Biochemist: What makes this site hard to bind? Our target is a Peptidase A1 domain-containing protein from the hookworm Ancylostoma, and we start from a 77-residue minibinder.

Target sequence: MNGVRAAITGAGNVYGGEITYGGRDMQHCDHLIVYHNITLATYWQFKIHNFTSGDFSATSVLWVAMSDTVSPFIGAPVAIAEAIAKQFDANYNAEDDKYYINCNAKPTFVFGIGLDKYTIDPVNLVIEIREGECILALSGYHAPYWGPNWVFGIPFIRQYCNTYDVANKRIGFSKSRQN

Starting binder sequence: MNEDGKFKVAGFLYKEPGKKLKHFSIFDMDDEEQIRDVKKLEERIKNKELILIKAAKNVYAEDFNEALEIAYKKVDQ

Predicted complex (target, then binder):
């Protein structure tokens, strides 16, 4: 996953306590930004309450996600990752910690954040690592002790520009307008 | 999270009548608002607005992710 290149195109030049990352090369961010308060300063954590994919939905008011510009996958609670894998007939390989999936699969991940829904499309979730061999951009995430339940890595940041508003202690999401 | 620093959770797997979509909801049973949310969910099941597939009540763990894993595995059997 080439998350560093996506971060470079996502307005990394913004100064004054605000930095925006998002999209792949040549992408622009919509000027309409929807902001959510962060729950822990310096870690860009925020509450989410719902995940839906296919015929599976999960809800918790305790869920916290972290925006992470360097993580190549969506990190999900292990039990949820297994439910997602089952839904899309993905096969977990313990040797490399990856979920192998049919390259023609069309998974979508829909997250409830505040009053808004955020969707990650199949193009950002199905990764061809070799000809005819695809993985789901998903990993089981264990946060021992207290930590985020979800990691919103590159697949999310390709789908939405992430604005890190240091001064107001909030994270903003806006649509990526270009490929 | 309770007084012992452990999480007590309840997990519910349920669906709407006639729909394939399965919902998993997990609640902190030491939070009064979430206890009220459980009662609302149970009322909807009682009124047949939702079909309960399985519930896992009284799940305890040292952290929330562990509690979630235990709860989900119990309802997904």
């Amino acid at each position: 996953m080439n998350g560093v290149r996506a971060a470079i195109t996502g307005a990394g030049n913004v100064y004054g306590g605000e930095i925006t990352y998002g999209g792949r090369d040549m992408q622009h961010c919509d000027h309409l930004i929807v902001y959510h308060n962060i729950t822990l300063a310096t870690y860009w954590q925020f509450k989410i309450h719902n995940f839906t994919s296919g015929d599976f939905s999960a809800t918790s008011v305790l869920w916290v996600a972290m925006s992470d510009t360097v993580s190549p996958f969506i990190g999900a609670p292990v039990a949820i990752a297994e439910a997602i894998a089952k839904q899309f007939d993905a096969n977990y390989n313990a040797e490399d910690d990856k979920y192998y999936i049919n390259c023609n699969a069309k998974p979508t991940f829909v997250f409830g954040i505040g009053l808004d829904k955020y969707t990650i499309d199949p193009v950002n979730l199905v990764i061809e690592i070799r000809e005819g061999e695809c993985i789901l951009a998903l990993s089981g995430y264990h946060a021992p002790y207290w930590g985020p339940n979800w990691v919103f890595g590159i697949p999310f940041i390709r789908q939405y520009c992430n604005t890190y508003d240091v001064a107001n202690k909030r994270i903003g999401f806006s649509k990526s307008r270009q490929n | 999270m309770n007084e012992d620093g452990k999480f007590k959770v309840a997990g519910f797997l349920y669906k709407e009548p006639g729909k394939k979509l399965k919902h998993f909801s997990i609640f902190d049973m030491d939070d009064e608002e979430q206890i009220r949310d459980v009662k609302k969910l149970e009322e909807r099941i009682k009124n047949k607005e939702l079909i309960l597939i399985k519930a896992a009540k009284n799940v305890y763990a040292e952290d929330f992710n562990e509690a979630l894993e235990i709860a989900y595995k119990k309802v997904d059997q």

Structural biologist: It asks for several chemistries at once. The target offers a strand whose backbone can pair with a binder strand, a loop aspartate carrying negative charge, an alanine-rich helix face, and loops with exposed aromatic rings. A small binder has to serve both greasy and polar surfaces. Bear in mind that the structures are models, and that whether an edit helps or hurts binding is a computed prediction that no experiment has checked.

Biochemist: The starting design is our first reference. Round one is H23N. The binder's His23, on its second strand, rests against the target's Ser57. Is the H23N variant predicted to bind the target weaker than the reference, or stronger?

Structural biologist: Probably neither; the prediction is roughly equal, so the reference stays. Asn23 only grazes Ser57. Both side chains are polar and the contact is small, which may be why little changes.

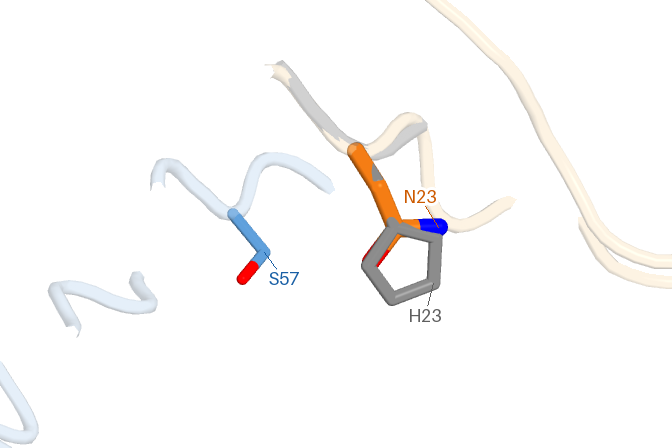
H23N in close-up, with the old side chain gray, the new one orange and the target's Ser57 blue. These views use one predicted model apiece and draw its polar contacts as dashes; the text counts only contacts that most of the models share.

Biochemist: Next, E69S. Glu69 sits on the binder's second helix, against the target's Val78 and Ala79. Statement: E69S would impair recognition of the target. True?

Structural biologist: Not true; recognition is predicted to improve, and E69S joins the reference. Ser69 touches Ala79 only lightly. The likely gain is that a charged side chain no longer sits against nonpolar neighbors.

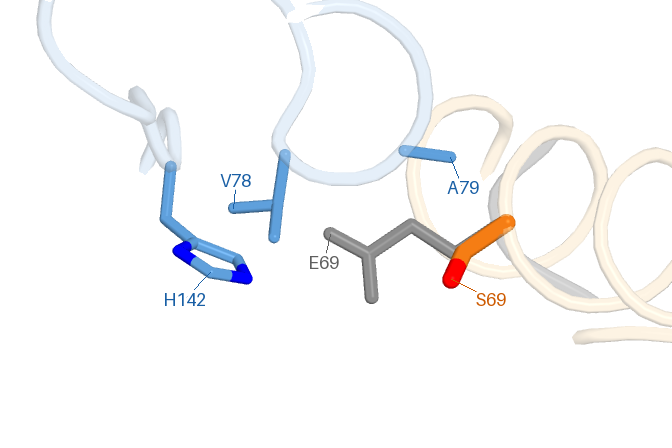
Close-up of E69S with the target's Val78, Ala79 and His142.

Biochemist: Now K20R + F24D. Lys20, in a binder loop, makes a salt bridge with the target's Asp55. Phe24, on the strand, packs on Phe56 and Ala58, while its backbone pairs with Ser57 and Thr59. Does this pair compromise recognition of the target?

Structural biologist: Yes, badly, by prediction, and the reference stands. The model no longer places the binder with confidence, so there are no new contacts to read. Arginine keeps the positive charge, so my suspicion falls on the aspartate, which puts a charge where a greasy ring was. The pair was tried together, though, so that isn't proven.

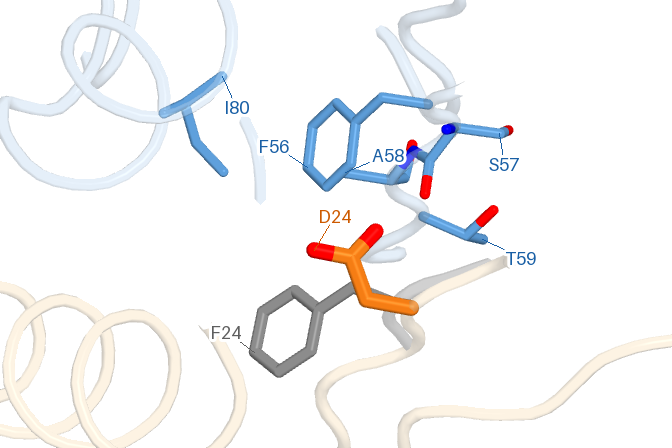
Close-up of F24D, laid onto the earlier design's pose, with the target's Phe56, Ser57, Ala58, Thr59 and Ile80.

Biochemist: The next round is K22L + H23K + Y72K. Lys22 pairs through its backbone with the target's Asp55 and Ser57, His23 packs on Ser57, and Tyr72, on the second helix, covers Phe56, Ala79 and Ala83. Is the triple variant predicted to bind the target more tightly than the reference does?

Structural biologist: No, far less tightly, according to the prediction; we keep the reference. Again the model finds no dependable placement. Swapping an aromatic ring for a charged lysine at 72 would plausibly hurt against phenylalanine and alanines, but three edits share the blame.

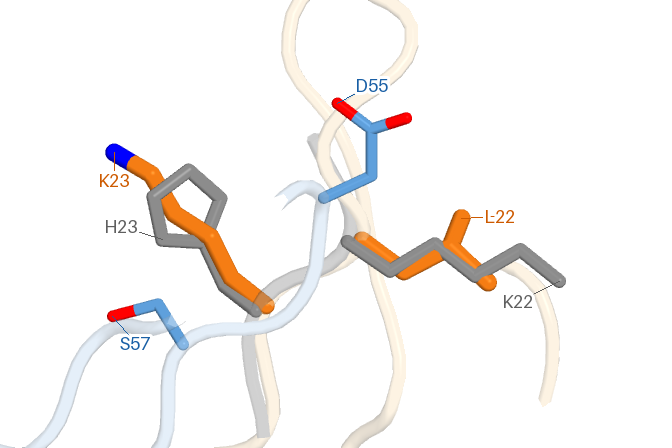
Close-up of K22L and H23K, laid onto the earlier design's pose, with the target's Asp55 and Ser57.

Biochemist: A single edit, S25G. Ser25 is on the binder's strand and just grazes the target's Thr59. Is the S25G variant predicted to bind weaker than the reference, or stronger?

Structural biologist: The prediction is much weaker binding, so the reference is unchanged. Yet Gly25 grazes Thr59 just as serine did. The contacts don't explain this loss.

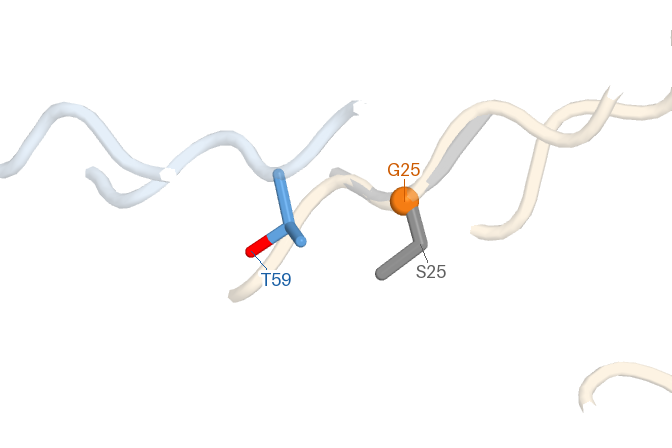
Close-up of S25G with the target's Thr59.

Biochemist: Same position, opposite direction in size: S25Y, again replacing a serine that only grazes Thr59. Statement: S25Y would impair recognition of the target. True?

Structural biologist: Not true; recognition is predicted to hold steady, and the reference stays. Tyr25 now packs on Thr59. That extra contact seems to buy nothing, perhaps because one polar threonine gives a large ring little to work with.

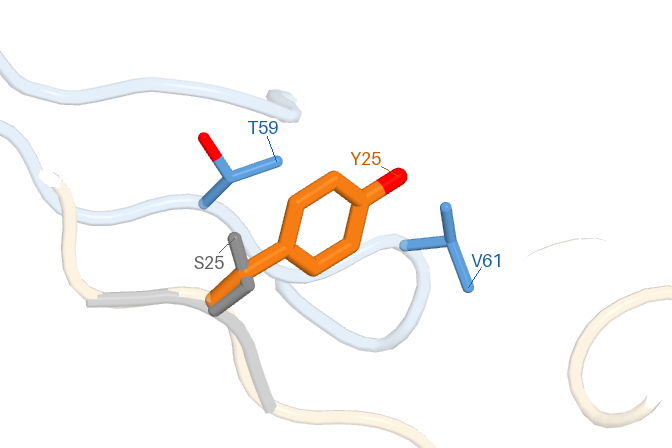
Close-up of S25Y with the target's Thr59 and Val61.

Biochemist: Now K20D + F64Y + N65E. Lys20 holds its salt bridge to Asp55. Phe64, on the second helix, packs on the target's Leu62 and Trp63, and Asn65 next to it hydrogen-bonds to Asn149. Does this trio compromise recognition?

Structural biologist: Yes, recognition is predicted to be compromised, and the reference holds. Asp20 now sits near Asp55, like charge facing like. Tyr64 keeps its packing and adds hydrogen bonds to Ser60 and Trp63, while Glu65 packs on Pro77 and His142 and bonds to the backbone of Val78. Elsewhere, the binder's Leu68 loses Trp63. Charge repulsion at 20 is the plainest suspect, though the round can't isolate it.

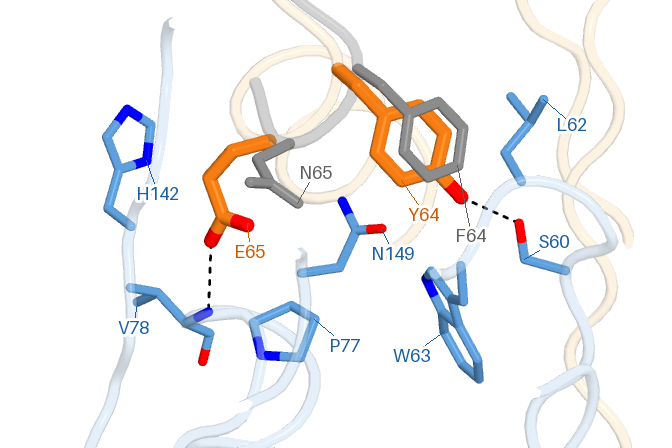
Close-up of F64Y and N65E with the target's Ser60, Leu62, Trp63, Pro77, Val78, His142 and Asn149.

Biochemist: Next, K20R + H23T. Lys20 has the salt bridge to Asp55, and His23 rests on Ser57. Is the double variant predicted to bind the target more tightly than the reference does?

Structural biologist: Yes, more tightly, by prediction, and both edits are carried forward. Arg20 keeps the salt bridge and Thr23 still packs on Ser57. Nearby, the binder's Leu21 now reaches Ser57 and Ser25 hydrogen-bonds to Thr59. The pair preserves the charge match and gains contacts along the strand, but we can't say which edit matters more.

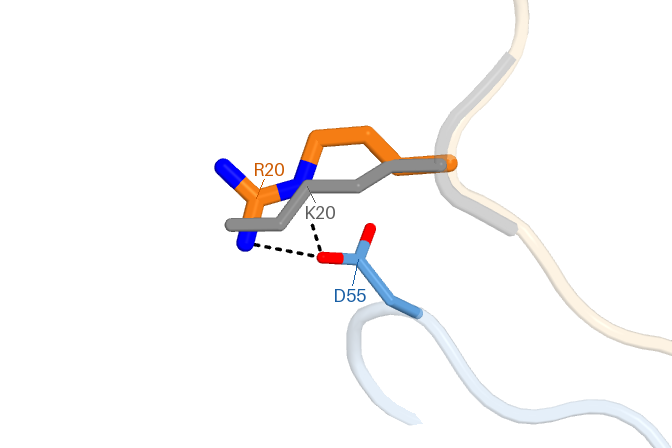
Close-up of K20R with the target's Asp55.

Biochemist: From that new reference, S25N + N65S + D76E. Ser25 hydrogen-bonds to Thr59, Asn65 lightly touches His142 and Ala143, and Asp76, farther along the helix, grazes the target's Lys86. Is this variant predicted to bind weaker than the reference, or stronger?

Structural biologist: Stronger, by prediction, so all three edits enter the reference. Asn25 packs on Thr59 without the hydrogen bond, and Glu76 still only grazes Lys86. Ser65 changes most: it packs on His142 and Ala143, and both its side chain and its backbone hydrogen-bond to the backbone of Ala143. The binder's Phe7 also gains Trp146, while Phe24 trades Ala58 for Phe56. A small polar side chain at 65 looks like the likeliest help, but the edits weren't separated.

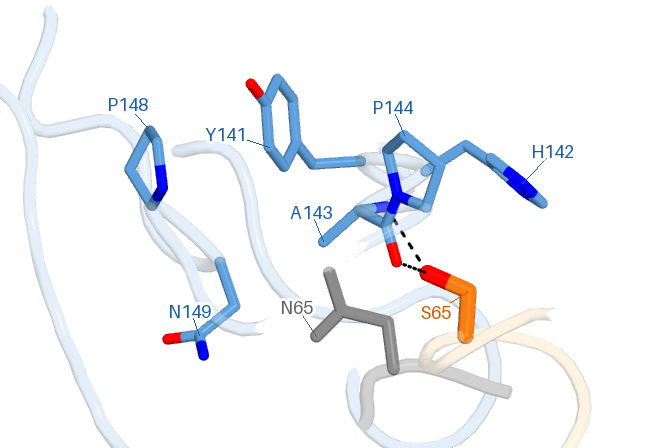
Close-up of N65S with the target's Tyr141, His142, Ala143, Pro144, Pro148 and Asn149.

Biochemist: On to L21Y. Leu21, in the loop before the strand, packs on the target's Asp55, Phe56 and Ser57. Statement: L21Y would impair recognition of the target. True?

Structural biologist: True, recognition is predicted to be severely impaired, and the reference stays. The binder loses its confident placement. Tyrosine is bulkier than leucine and carries a polar hydroxyl, so it may simply not suit this spot.

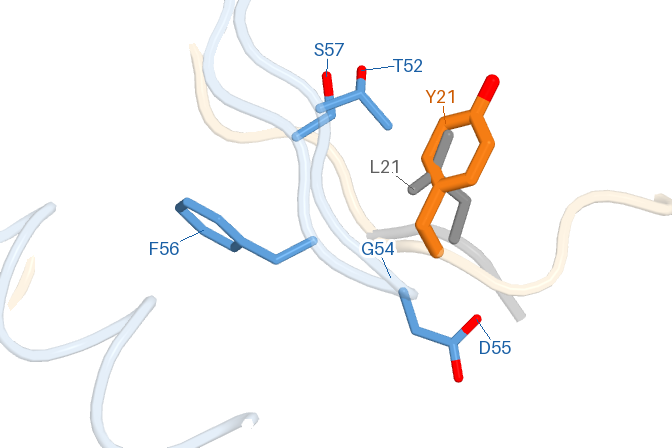
Close-up of L21Y, laid onto the earlier design's pose, with the target's Thr52, Gly54, Asp55, Phe56 and Ser57.

Biochemist: Then L21H + K22H + F24H, three histidines in the same stretch. Leu21 packs as before, Lys22 pairs by backbone with Asp55 and Ser57, and Phe24 packs on Phe56 and pairs by backbone with Ser57 and Thr59. Does this compromise recognition?

Structural biologist: Yes, heavily, by prediction; no change to the reference. No reliable pose survives. Two greasy side chains become polar ones, which probably weakens the packing around Phe56, though the three edits can't be told apart.

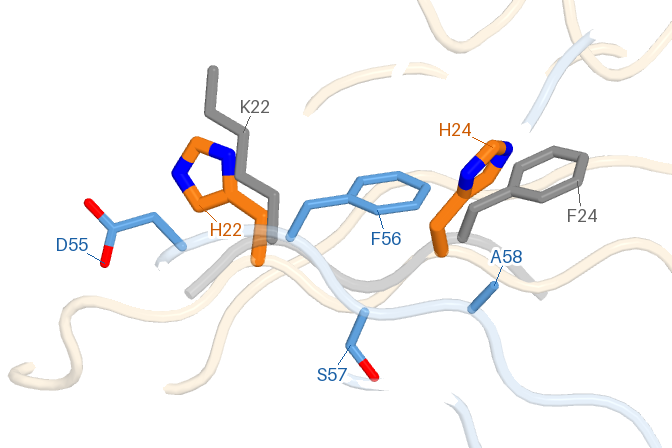
Close-up of F24H and K22H, laid onto the earlier design's pose, with the target's Asp55, Phe56, Ser57 and Ala58.

Biochemist: What about F7W + I26V? Phe7, on the binder's first strand, packs on the target's Tyr145 and Trp146. Ile26 packs on Trp63, and its backbone bonds to Ser60. Is the variant predicted to bind more tightly than the reference?

Structural biologist: No, less tightly, the prediction says, and the reference is kept. Trp7 has no lasting contact with the target. Val26 keeps the Ser60 bond and gains backbone pairing with Thr59, but gives up Trp63. Phe64 also loses its backbone bond to Pro144. Valine's smaller size may explain the lost packing at 26; the share due to each edit is unknown.

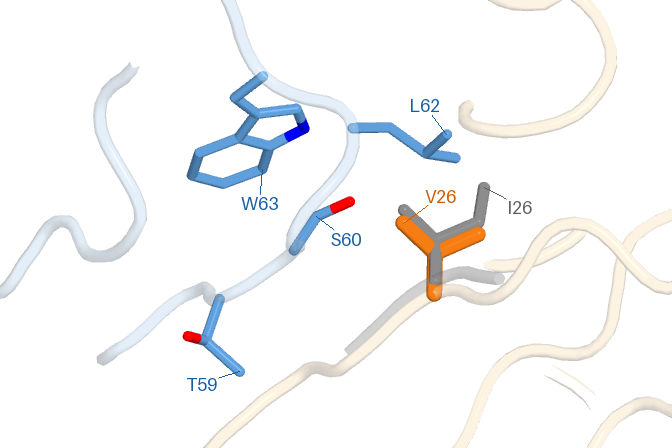
Close-up of I26V with the target's Thr59, Ser60, Leu62 and Trp63.

Biochemist: Now F7Y + F64Y. Phe7 packs on Tyr145 and Trp146. In this reference, Phe64 packs on Leu62, Tyr145, Trp146 and Asn149, and pairs by backbone with Pro144. Is the variant predicted to bind weaker than the reference, or stronger?

Structural biologist: The prediction is weaker binding, so the reference remains. Tyr7 only brushes Tyr145 and Trp146. Tyr64 packs on Leu62 and Trp63 and hydrogen-bonds to Trp63, but leaves the other partners. The added hydroxyls may suit these greasy contacts poorly, though the two edits came together.

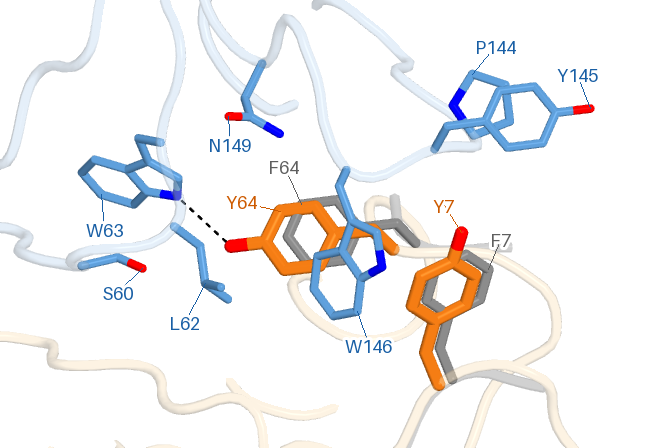
Close-up of F64Y and F7Y with the target's Ser60, Leu62, Trp63, Pro144, Tyr145, Trp146 and Asn149.

Biochemist: A single edit again: D63K. Asp63, in the loop leading into the second helix, hydrogen-bonds to His142 and packs on Pro144. Statement: D63K would impair recognition of the target. True?

Structural biologist: True, and the predicted impairment is large; the reference stands. Lys63 holds no stable contact with the target, and Phe64 loses its backbone bond to Pro144. Reversing the charge beside His142 is the probable cause.

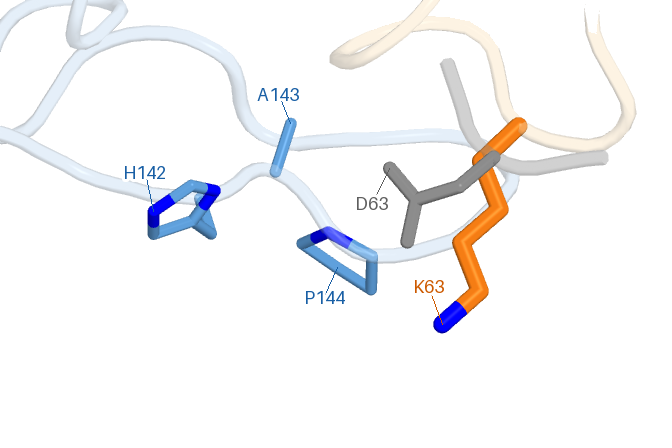
Close-up of D63K with the target's His142, Ala143 and Pro144.

Biochemist: Next, Q34I + S65V. Gln34, on the binder's first helix, packs on Val61 and Leu62. Ser65 packs on His142 and Ala143 and bonds to the backbone of Ala143. Does this pair compromise recognition?

Structural biologist: Yes, strongly, by prediction, and we stay with the reference. The pose is no longer trustworthy. Valine's side chain can't hydrogen-bond as serine's does, a plausible part of the loss, but Q34I is mixed in.

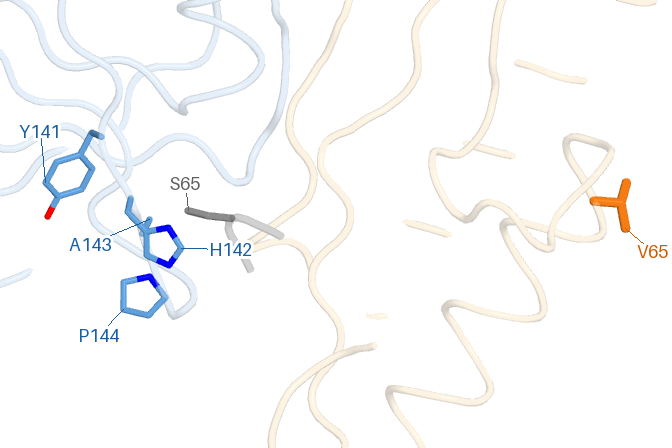
Close-up of S65V, laid onto the earlier design's pose, with the target's Tyr141, His142, Ala143 and Pro144.

Biochemist: Then F64L alone, at the ring that packs on Leu62, Tyr145, Trp146 and Asn149. Is the F64L variant predicted to bind the target more tightly than the reference does?

Structural biologist: No, much less tightly, by prediction; the reference is untouched. The model can't settle on a placement. Leucine is greasy too, so greasiness alone seems not to be enough; the size and aromaticity of phenylalanine probably matter.

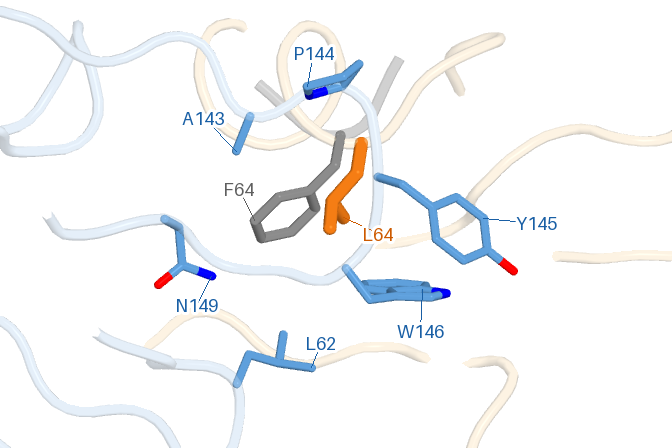
Close-up of F64L, laid onto the earlier design's pose, with the target's Leu62, Ala143, Pro144, Tyr145, Trp146 and Asn149.

Biochemist: Now K22P + T23M + Y72K. Lys22 pairs by backbone with Asp55 and Ser57, Thr23 packs on Ser57, and Tyr72 covers Phe56, Ala79 and Ala83. Is this variant predicted to bind weaker than the reference, or stronger?

Structural biologist: The prediction is far weaker binding, so the reference stays. There is no credible pose to inspect. Proline is poorly suited to backbone hydrogen bonding, which may undo the pairing at 22, but the other two edits could contribute.

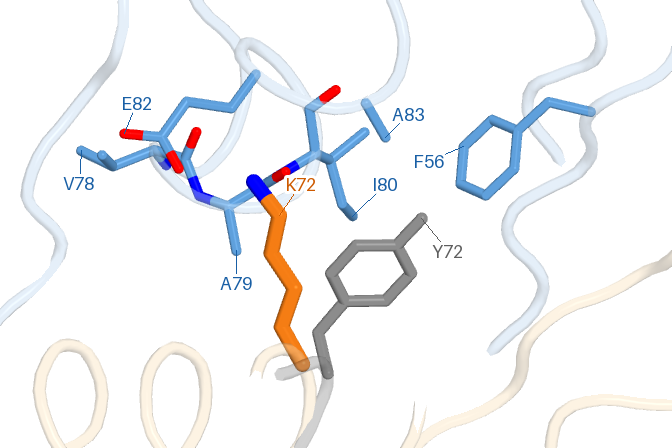
Close-up of Y72K, laid onto the earlier design's pose, with the target's Phe56, Val78, Ala79, Ile80, Glu82 and Ala83.

Biochemist: And T23S + F64Q + S69M? Thr23 packs on Ser57, Phe64 fills its aromatic patch, and Ser69 grazes Ala79. Statement: this trio would impair recognition of the target. True?

Structural biologist: True, with a large predicted loss, and the reference is kept. The placement falls apart in the model. Replacing the ring at 64 with a polar chain is the likeliest harm, though the round doesn't isolate it.

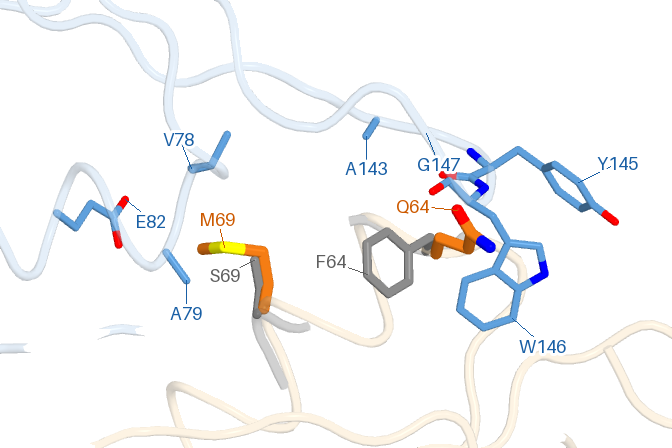
Close-up of F64Q and S69M, laid onto the earlier design's pose, with the target's Val78, Ala79, Glu82, Ala143, Tyr145, Trp146 and Gly147.

Biochemist: So where does that leave us?

Structural biologist: The overall best is the reference set by S25N + N65S + D76E, which also carries E69S, K20R and H23T. It is predicted to bind far better than the starting design.

Final binder sequence: MNEDGKFKVAGFLYKEPGKRLKTFNIFDMDDEEQIRDVKKLEERIKNKELILIKAAKNVYAEDFSEALSIAYKKVEQ

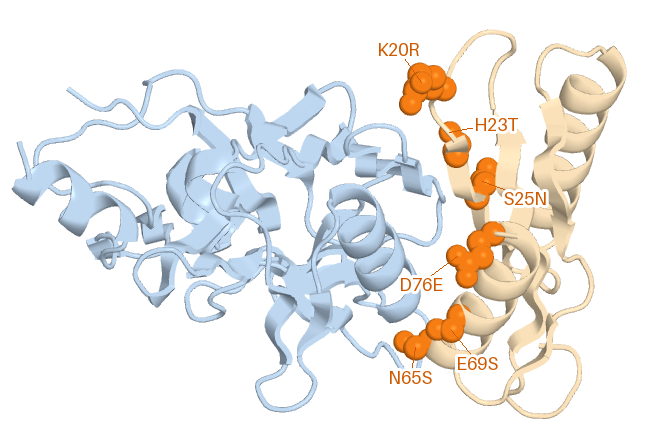
The whole final complex, target pale blue and binder pale orange, with the side chains that differ from the start as orange spheres.

Biochemist: What does this target want from a binder?

Structural biologist: The predictions favor a binder strand that pairs by backbone with the target's Asp55 to Thr59 stretch. At its start, position 20 suits a positive side chain facing Asp55; the acidic version appeared only in a losing trio. Position 21 wants leucine, since tyrosine alone fails in the predictions. Position 24 favors phenylalanine, though its polar and charged replacements were never tested alone. Position 23 is more forgiving: asparagine is neutral, and threonine sits in a winning pair. At 25, avoid glycine; tyrosine is neutral, and asparagine came in with a winning trio.

On the second helix, Phe64 is the clearest anchor, because even leucine is predicted to fail there, and tyrosine and glutamine appear only in losing combinations. Keep aspartate at 63, near His142. Favor small, polar serine at 65, by Ala143, and at 69, near Ala79; only the gain at 69 was isolated. Tyrosine at 72 looks right for Phe56 and the alanines, since lysine there turns up in two heavy losses, both shared with other edits. Phe7 and Ile26 seem worth keeping against the target's aromatic residues, with the same caution.

Above all, the predictions favor avoiding negative charge by Asp55, positive charge by His142, and polar groups where an aromatic ring is doing the packing.